# Fitting an antibody to a putative acyl-CoA thioester hydrolase

The surface this antibody Fv covers is mostly β-strand, with a short loop at one edge, and is rich in charged and polar side chains. It belongs to a putative acyl-CoA thioester hydrolase from Sphingomonadaceae. All structures and binding effects here are computed rather than measured, and may be mistaken.

Target sequence: MLFGGTALSLMGEAAFIAASHHARAAVVMARSEQIAFHHPVSVGQLVELHAYVTRDGRSSMTVEVEMISETLSTGYRSQAVKGQFEMVSVDEHGKPKPYRPQT

Starting design: VH: EVQLVESGGGLVRPGRSLRLSCTVSGFTFSDYGISWVRQAPGKGLEWISFIQPKEFGGTKEYAASVKGRFTISRDDSKNIAYLQMNSLKTEDTAVYYCTRRGSVSSGEPRIYAMDVWGQGTTVTVSS VL: DIQMTQSPSSLSASVGDRVTITCRTSQDIDDYLAWYQQKPGKAPKLLIFDADNLYTGVPSRFSGSGSGTVFTLTISSLQPEDFAAYYCQQDLLNKFTFGQGTRLEIK

In silico complex, binder last:
Amino acid sequence: MLFGGTALSLMGEAAFIAASHHARAAVVMARSEQIAFHHPVSVGQLVELHAYVTRDGRSSMTVEVEMISETLSTGYRSQAVKGQFEMVSVDEHGKPKPYRPQT
Amino acid sequence: EVQLVESGGGLVRPGRSLRLSCTVSGFTFSDYGISWVRQAPGKGLEWISFIQPKEFGGTKEYAASVKGRFTISRDDSKNIAYLQMNSLKTEDTAVYYCTRRGSVSSGEPRIYAMDVWGQGTTVTVSS
Amino acid sequence: DIQMTQSPSSLSASVGDRVTITCRTSQDIDDYLAWYQQKPGKAPKLLIFDADNLYTGVPSRFSGSGSGTVFTLTISSLQPEDFAAYYCQQDLLNKFTFGQGTRLEIK
């Protein structure tokens, strides 16, 4: 069994990676919301994380993450966890820093 | 020309169901999210549901007032979004608008707002 | 949930006046704010997106400002066609909330 706390941590790491690539900057998580645990992940299943930047602001972005479980022997795939994360681009002091050009 | 047209409104009794359709044209539907926004007589705007493009996970969001009773969906091949409204109450009486919202794929400038609206369809829930 | 409070709720003004409408949010929403105009019997129209970007075709007398928790819509010289209801709207985490609206009426 994958614990919910471990699943959330993996989801946050995926959000961090997606936001870091999008912003080309250091980012932190400001908040998360709408975390839905549809079913547990069992020992022996593969997990696949998909992260999507769905909205970008001046210094922030919204990242949606889904965790897909796959039973390796059958190839059956199901969405186990889904969540949304607000990520913020920060400077070296941890303060919000714009990453989009101002136009 | 960019256009959204709502249909399926009408008079229904409390507890019944109704399905609204939003037919879109003049833009690449799969690049946009769709929201439903309602306005009760003499009242302000109330957002009720949103669906992302499938490319971005197809996330569905609902206001607390309709969560569990309403279901948003989209069929990109037909250029139609739907709002299934179950267990209707008199307080659901309103004009229902569909509207589009840009995504990272919708072009530049990226407009993360409800930039084009339909004319609305009226739903009346009455005994 | 993020609460949106517009002030004033209603306003009387004359043609040519400078009008400012304020939207306050219960949480920091960065620049995730839009402004809409609605005339009676009509669908809303987008005016401003991302707090301060003017939507195409909107007259330049409209402007938006703010970030975080306080936002303003300004009409620099009020015209007869500007008498309408105005709504702010936030979209943090793809959940939307409208302000209660501001009715702008002719004096």

Antibody residues carry H: or L: for the heavy or light chain, and target residues have no prefix. Numbering is sequential along each chain. Each trial alters the working design, meaning the best so far, and is judged against it.

## Trial 1

L:Tyr32 in CDR-L1 lies against Arg55, Gly57 and Glu86 and hydrogen-bonds to Ser60, Glu86 and the Met61 backbone. L:Leu93 in CDR-L3 rests on Arg31, Glu33 and Gln84 through Glu86. Do L:Tyr32→Arg and L:Leu93→Ile make a better, worse or equivalent binder?

A far worse one, by prediction, with no reliable pose. Arginine may be repelled by Arg55, or isoleucine may fit poorly; the pairing leaves this open.

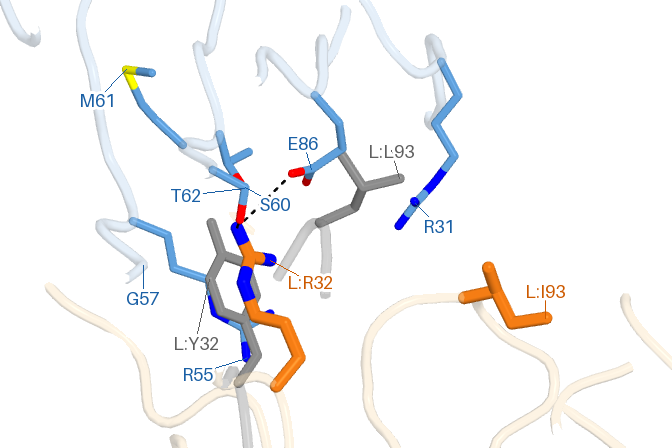
L:Tyr32→Arg and L:Leu93→Ile near Arg31, Arg55 and Glu86, with old side chains gray, new ones orange and target residues blue. The close-ups each come from a single predicted structure, whose polar contacts are dashed; some don't hold up in repeat predictions, and the text doesn't count them.

## Trial 2

If the working design acquires only L:Leu93→Phe, on that patch between Arg31 and Glu86, which way would binding move?

Upward, most likely. Phenylalanine keeps leucine's partners, adds Gln34 and Thr62, and makes backbone hydrogen bonds to Gln34 and Gln84. A flat ring probably covers the nonpolar stems of these polar side chains more fully. The substitution is carried forward.

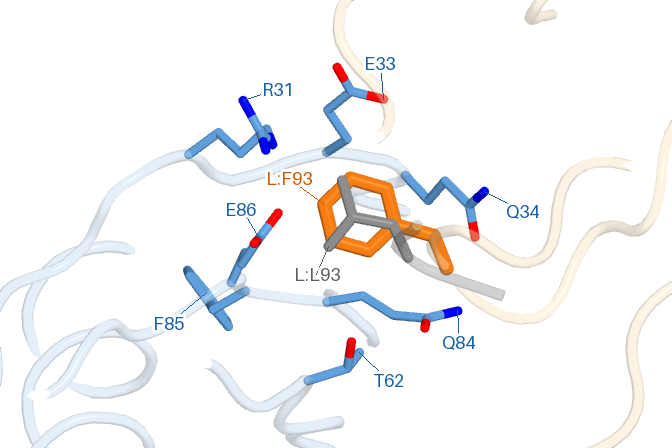
L:Leu93→Phe among Arg31, Glu33, Gln34, Thr62 and Gln84 through Glu86.

## Trial 3

H:Arg101 in CDR-H3 hydrogen-bonds to the Thr54 backbone but sits near the like-charged Arg55. L:Tyr32 now touches Arg55 and Glu86 and bonds to Ser60. In which direction do H:Arg101→Glu and L:Tyr32→Phe shift affinity?

Downward; predicted affinity drops sharply. The antibody docks differently, with the glutamate finding no stable partner and the phenylalanine against Ala30, Arg31 and Ser60. The charge reversal yields no salt bridge, though either substitution could cause the loss.

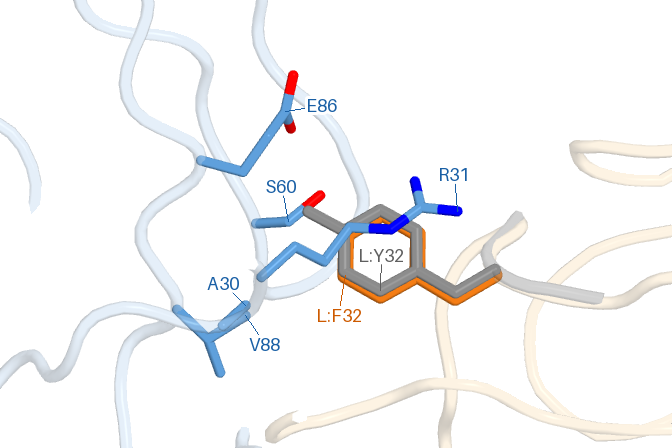
L:Tyr32→Phe near Ala30, Arg31 and Ser60, with the old binder laid onto the new pose.

## Trial 4

In CDR-L3, L:Asp91 forms a salt bridge with Arg55 and L:Asn94 hydrogen-bonds to Gln84. Is a variant with L:Asp91→Gln and L:Asn94→Thr worse at binding than the working design?

Yes, it is predicted to be much worse, and no convincing pose emerges. Glutamine lacks the charge for the salt bridge and threonine may fall short of Gln84, but their effects cannot be separated.

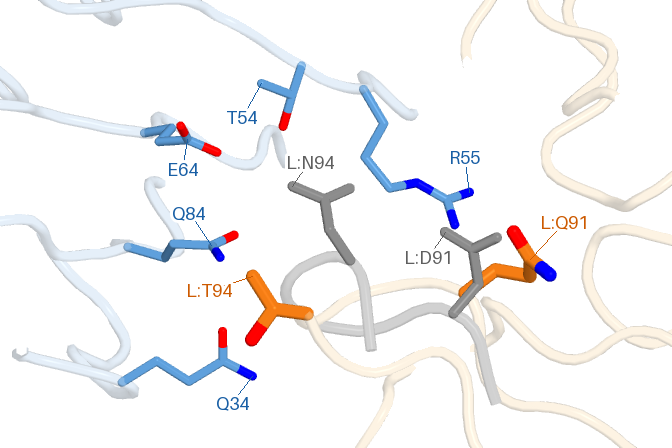
L:Asp91→Gln and L:Asn94→Thr near Thr54, Arg55 and Gln84, with the variant laid onto the earlier pose.

## Trial 5

H:Phe56 in CDR-H2 leans on Tyr52, while L:Asp91 pairs with Arg55. Do H:Phe56→Leu and L:Asp91→Glu give a better, worse or equivalent binder?

An equivalent one, as modelled, so neither is kept. Leucine only grazes Tyr52, Val53 and Thr54, and glutamate preserves the salt bridge. This suggests that charge matters more than length at L:91, and that the H:56 ring contributes little.

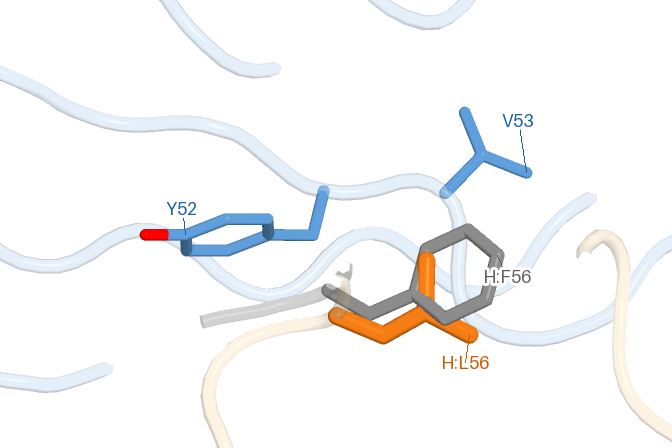
H:Phe56→Leu beside Tyr52 and Val53.

## Trial 6

H:Thr59 in CDR-H2 touches Glu64 and Lys82 and hydrogen-bonds to Glu64; L:Tyr32 bonds to Ser60. Suppose the working design takes on H:Thr59→Gly and L:Tyr32→Phe. Where would binding go?

Steeply downward, most likely, with no dependable pose. Each substitution removes a hydroxyl, and glycine also gives up side-chain packing. Either loss could be responsible.

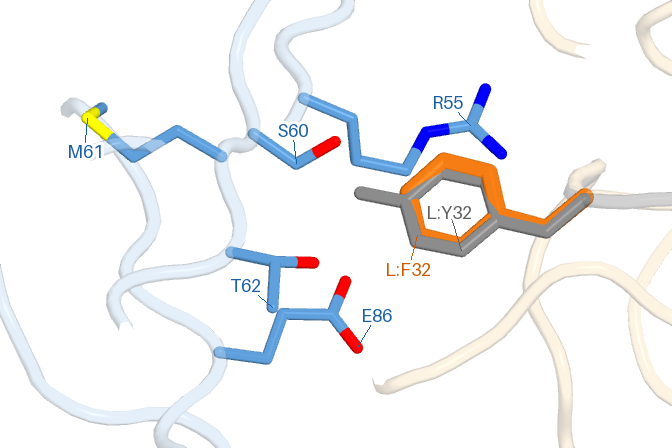
L:Tyr32→Phe near Arg55, Ser60 and Glu86, with the variant laid onto the earlier pose.

## Trial 7

L:Phe93 spans Arg31, Glu33, Gln34, Thr62 and Gln84 through Glu86. Which way does L:Phe93→Ile shift affinity?

Downward; predicted affinity falls a long way, and the complex cannot be placed with confidence. Since leucine holds a pose here, shape is the likely problem: isoleucine branches next to the backbone and may seat the loop badly. This could also explain trial 1.

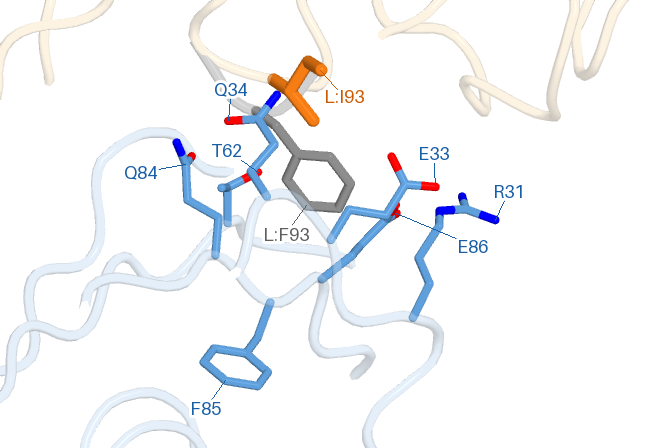
L:Phe93→Ile near Arg31, Glu33 and Gln84, with the variant laid onto the earlier pose.

## Trial 8

H:Tyr112 in CDR-H3 lies on Arg55 and Asp56 and hydrogen-bonds to Asp56, while L:Tyr32 also touches Arg55. Is the variant with H:Tyr112→Arg and L:Tyr32→Trp the weaker binder?

Yes, far weaker by prediction, and without a trustworthy pose. Added positive charge beside Arg55 and added bulk at L:32 are both plausible causes.

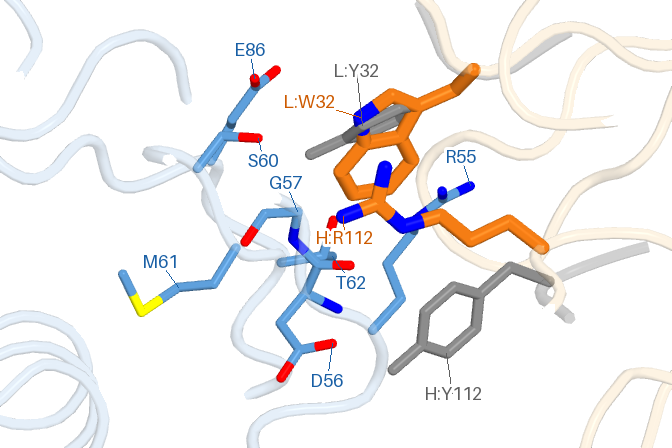
L:Tyr32→Trp and H:Tyr112→Arg near Arg55, Asp56 and Ser60, with the variant laid onto the earlier pose.

## Trial 9

H:Val104 in CDR-H3 just brushes Val53, Arg55 and Asp56, and L:Tyr32 contacts Arg55, Ser60 and Glu86. With H:Val104→Ile and L:Tyr32→Asn, is the binder better, worse or equivalent?

Much worse, according to the prediction. Isoleucine settles against Val53 and asparagine hydrogen-bonds to Arg55, but L:32 loses Ser60 and Glu86, and L:Asn94 releases Gln84. A small polar side chain may cover this spot poorly, though the pair does not establish that.

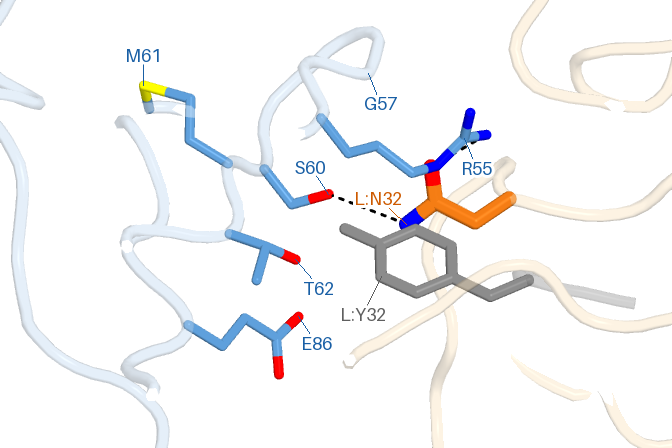
L:Tyr32→Asn near Arg55, Ser60 and Glu86.

## Trial 10

L:Phe93 covers its strand patch and makes backbone hydrogen bonds to Gln34 and Gln84. If it undergoes L:Phe93→Tyr, which way would binding move?

Downward, most likely. Tyrosine gains a hydrogen bond to Arg31 but loses both backbone bonds and the packing on Phe85 and Glu86. Accommodating the hydroxyl probably pulls the ring from its seat.

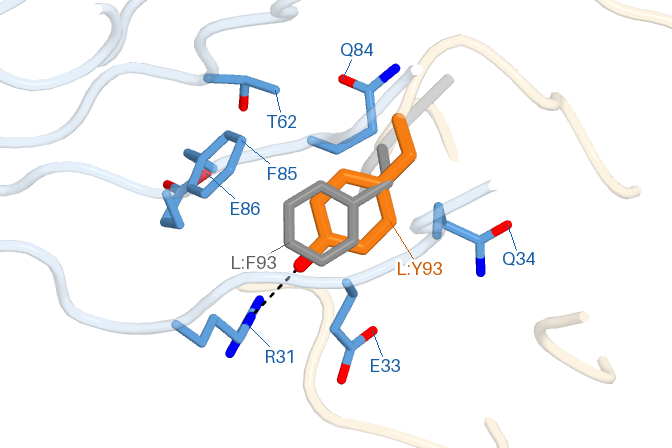
L:Phe93→Tyr among Arg31, Glu33, Gln34, Thr62 and Gln84.

## Trial 11

H:Phe56 touches Tyr52, and H:Arg101 bonds to the Thr54 backbone. In which direction do H:Phe56→Leu and H:Arg101→Ser shift affinity?

Downward; affinity is expected to drop heavily, and no credible pose appears. The leucine is tolerated in trial 5, so suspicion falls on losing the arginine, which may support CDR-H3 despite its proximity to Arg55.

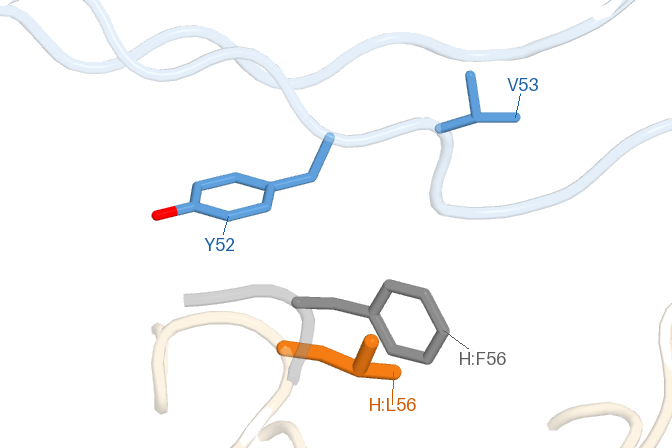
H:Phe56→Leu near Tyr52 and Val53, with the variant laid onto the earlier pose.

## Trial 12

L:Tyr32 sits against Arg55 and Glu86, hydrogen-bonded to Ser60. Does L:Tyr32→Trp alone bind worse than the working design?

Yes, far worse in the prediction. Tryptophan touches Arg55, Ser60, Met61 and Glu86, but the Ser60 bond disappears, as do heavy-chain contacts with Thr54, Asp56 and Lys82. The larger ring may prop the interface apart.

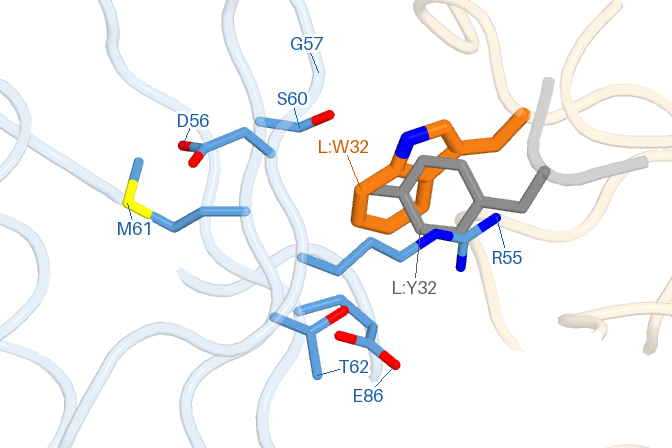
L:Tyr32→Trp among Arg55, Ser60, Met61 and Glu86.

## Trial 13

H:Tyr112 rests on Arg55 and Asp56, bonding to both the backbone and side chain of Asp56. Does H:Tyr112→Leu make a better, worse or equivalent binder?

An equivalent one, by prediction, and it is not adopted. Leucine retains only Arg55, while L:Tyr32 picks up Asp56 and Gly57. The bonds to Asp56 seem dispensable, perhaps because that neighbor compensates.

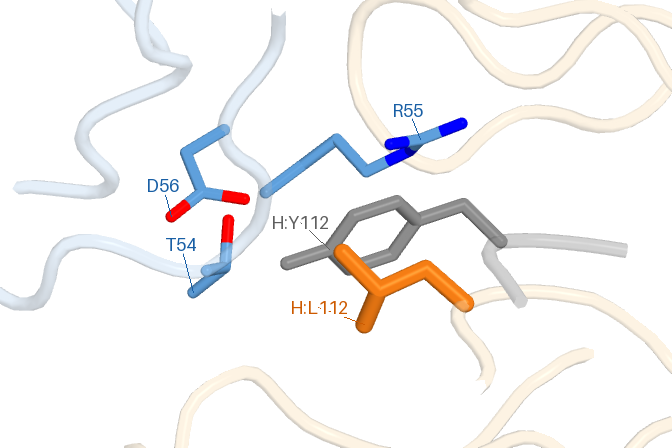
H:Tyr112→Leu beside Thr54, Arg55 and Asp56.

## Trial 14

L:Phe93 reaches from Arg31 across to Glu86. Were the working design to acquire L:Phe93→Trp, where would binding go?

Probably nowhere; it stays about level, and phenylalanine remains. Tryptophan covers the same residues except Glu86, without the backbone hydrogen bonds. The patch apparently accepts a larger ring but offers nothing extra for it.

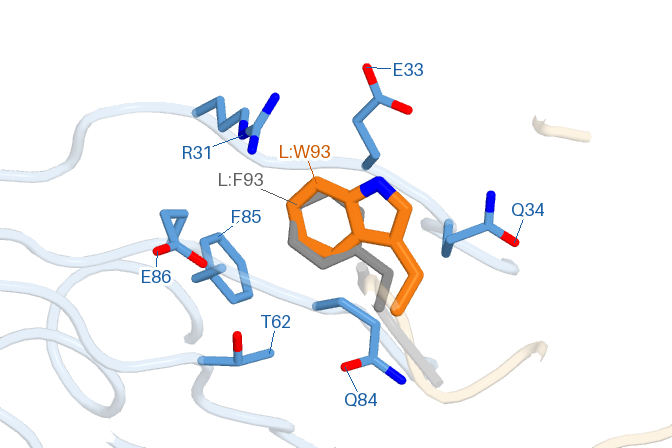
L:Phe93→Trp among Arg31, Glu33, Gln34, Thr62, Gln84 and Phe85.

## Trial 15

H:Tyr112 and L:Tyr32 both touch Arg55, and hydrogen-bond to Asp56 and Ser60 respectively. Which way do H:Tyr112→Val and L:Tyr32→Leu shift affinity?

Neither way; predicted affinity is roughly unchanged, so the working design stands. Valine touches Arg55 and bonds to it through the backbone, while leucine lies on Arg55 and Gly57. Compact nonpolar contact with the arginine seems able to replace both rings.

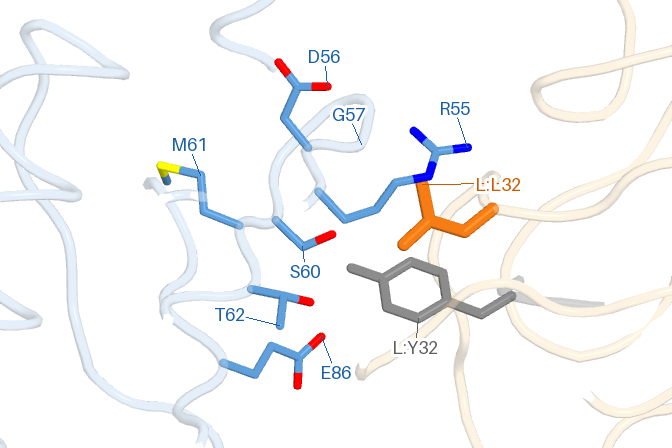
L:Tyr32→Leu near Arg55, Gly57 and Ser60.

## Trial 16

H:Val104 skims Val53, Arg55 and Asp56, and L:Tyr32 meets Arg55, Ser60 and Glu86. Is the variant with H:Val104→Ile and L:Tyr32→Leu worse at binding?

No, it is predicted to be better, and both substitutions are carried forward. Isoleucine reaches Val53, leucine rests on Arg55, and L:Asp30 gains contact with Arg58. Trial 9 differs only in having asparagine at L:32, so leucine is strongly preferred to it, probably for covering the nonpolar stem of Arg55. Isoleucine's own share is unresolved.

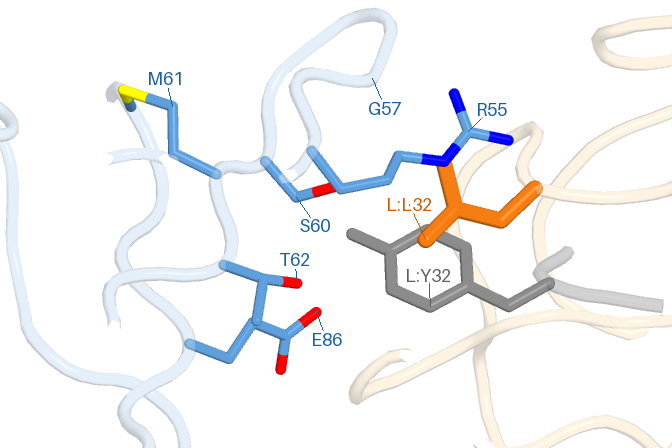
L:Tyr32→Leu near Arg55, Ser60 and Glu86.

## Trial 17

H:Phe56 now only grazes Tyr52 through Thr54 and Glu64, while L:Leu92 in CDR-L3 touches Glu86. Do H:Phe56→Leu and L:Leu92→Val give a better, worse or equivalent binder?

An equivalent one, as computed, and neither is retained. The new leucine is similarly distant, and valine leaves Glu86 for a faint contact with Arg31. Both positions appear peripheral.

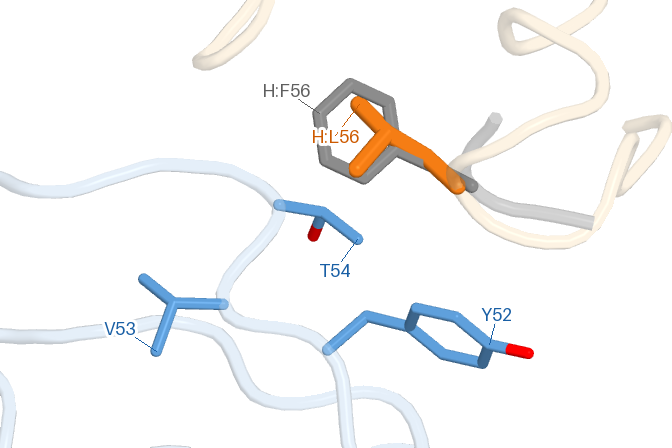
H:Phe56→Leu near Tyr52, Val53 and Thr54.

## Trial 18

L:Asp30 in CDR-L1 hydrogen-bonds along the loop from Arg58 to Ser60, and L:Phe93 covers Arg31 through Glu33 and Gln84 through Glu86. With L:Asp30→Glu and L:Phe93→Ile, which way would binding move?

Far downward, most likely, so both are dropped. The pose shifts: isoleucine lands on Arg55, glutamate pairs with Arg55 and keeps only the Arg58 backbone bond, and H:Thr59 loses Glu64 and Lys82. Given trial 7, isoleucine could account for this by itself.

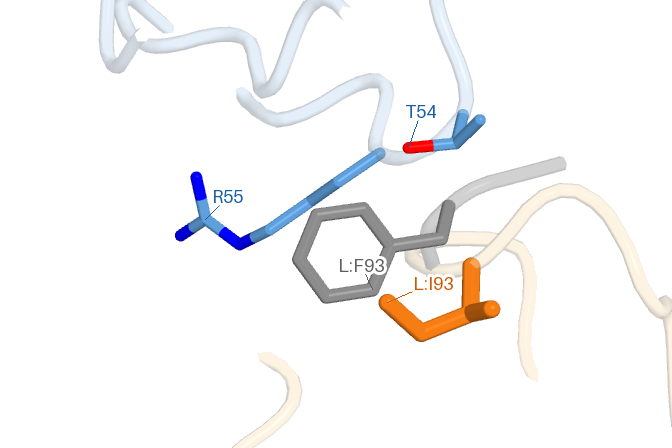
L:Phe93→Ile near Thr54 and Arg55, with the old binder laid onto the new pose.

## The best design

The best design comes from trial 16 and carries L:Leu93→Phe, L:Tyr32→Leu and H:Val104→Ile. It is predicted to bind far better than the start, with moderate confidence in the modelled interface.

Final design: VH: EVQLVESGGGLVRPGRSLRLSCTVSGFTFSDYGISWVRQAPGKGLEWISFIQPKEFGGTKEYAASVKGRFTISRDDSKNIAYLQMNSLKTEDTAVYYCTRRGSISSGEPRIYAMDVWGQGTTVTVSS VL: DIQMTQSPSSLSASVGDRVTITCRTSQDIDDLLAWYQQKPGKAPKLLIFDADNLYTGVPSRFSGSGSGTVFTLTISSLQPEDFAAYYCQQDLFNKFTFGQGTRLEIK

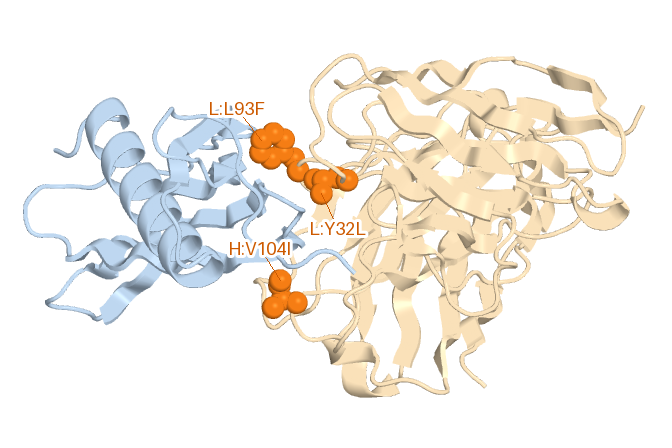
The final complex, with the target pale blue, the binder pale orange and side chains that differ from the start as orange spheres.

## What this target wants

The predictions favor an aromatic ring without a hydroxyl at L:93, lying across the strands that bear Arg31, Glu33 and Gln84. Phenylalanine and tryptophan do comparably well, leucine and tyrosine less well, and isoleucine very poorly.

Around Arg55, they favor acidic partners at L:50 and L:91 together with compact nonpolar packing. Leucine at L:32, paired with isoleucine at H:104 against Val53, does best. Tryptophan at L:32 is one to avoid, and arginine, phenylalanine and asparagine there appear only in much weaker pairs.

The modelled interface also relies on L:Asp30 along the Arg58 to Ser60 loop, L:Asp52 against Arg58, H:Arg110 against Asp56, and H:Thr59 against Glu64 and Lys82. Keeping H:Thr59, H:Arg101, L:Asn94 and the charge at L:91 looks prudent, although each is removed only in a pair. H:56, H:112 and L:92 appear to tolerate smaller nonpolar side chains.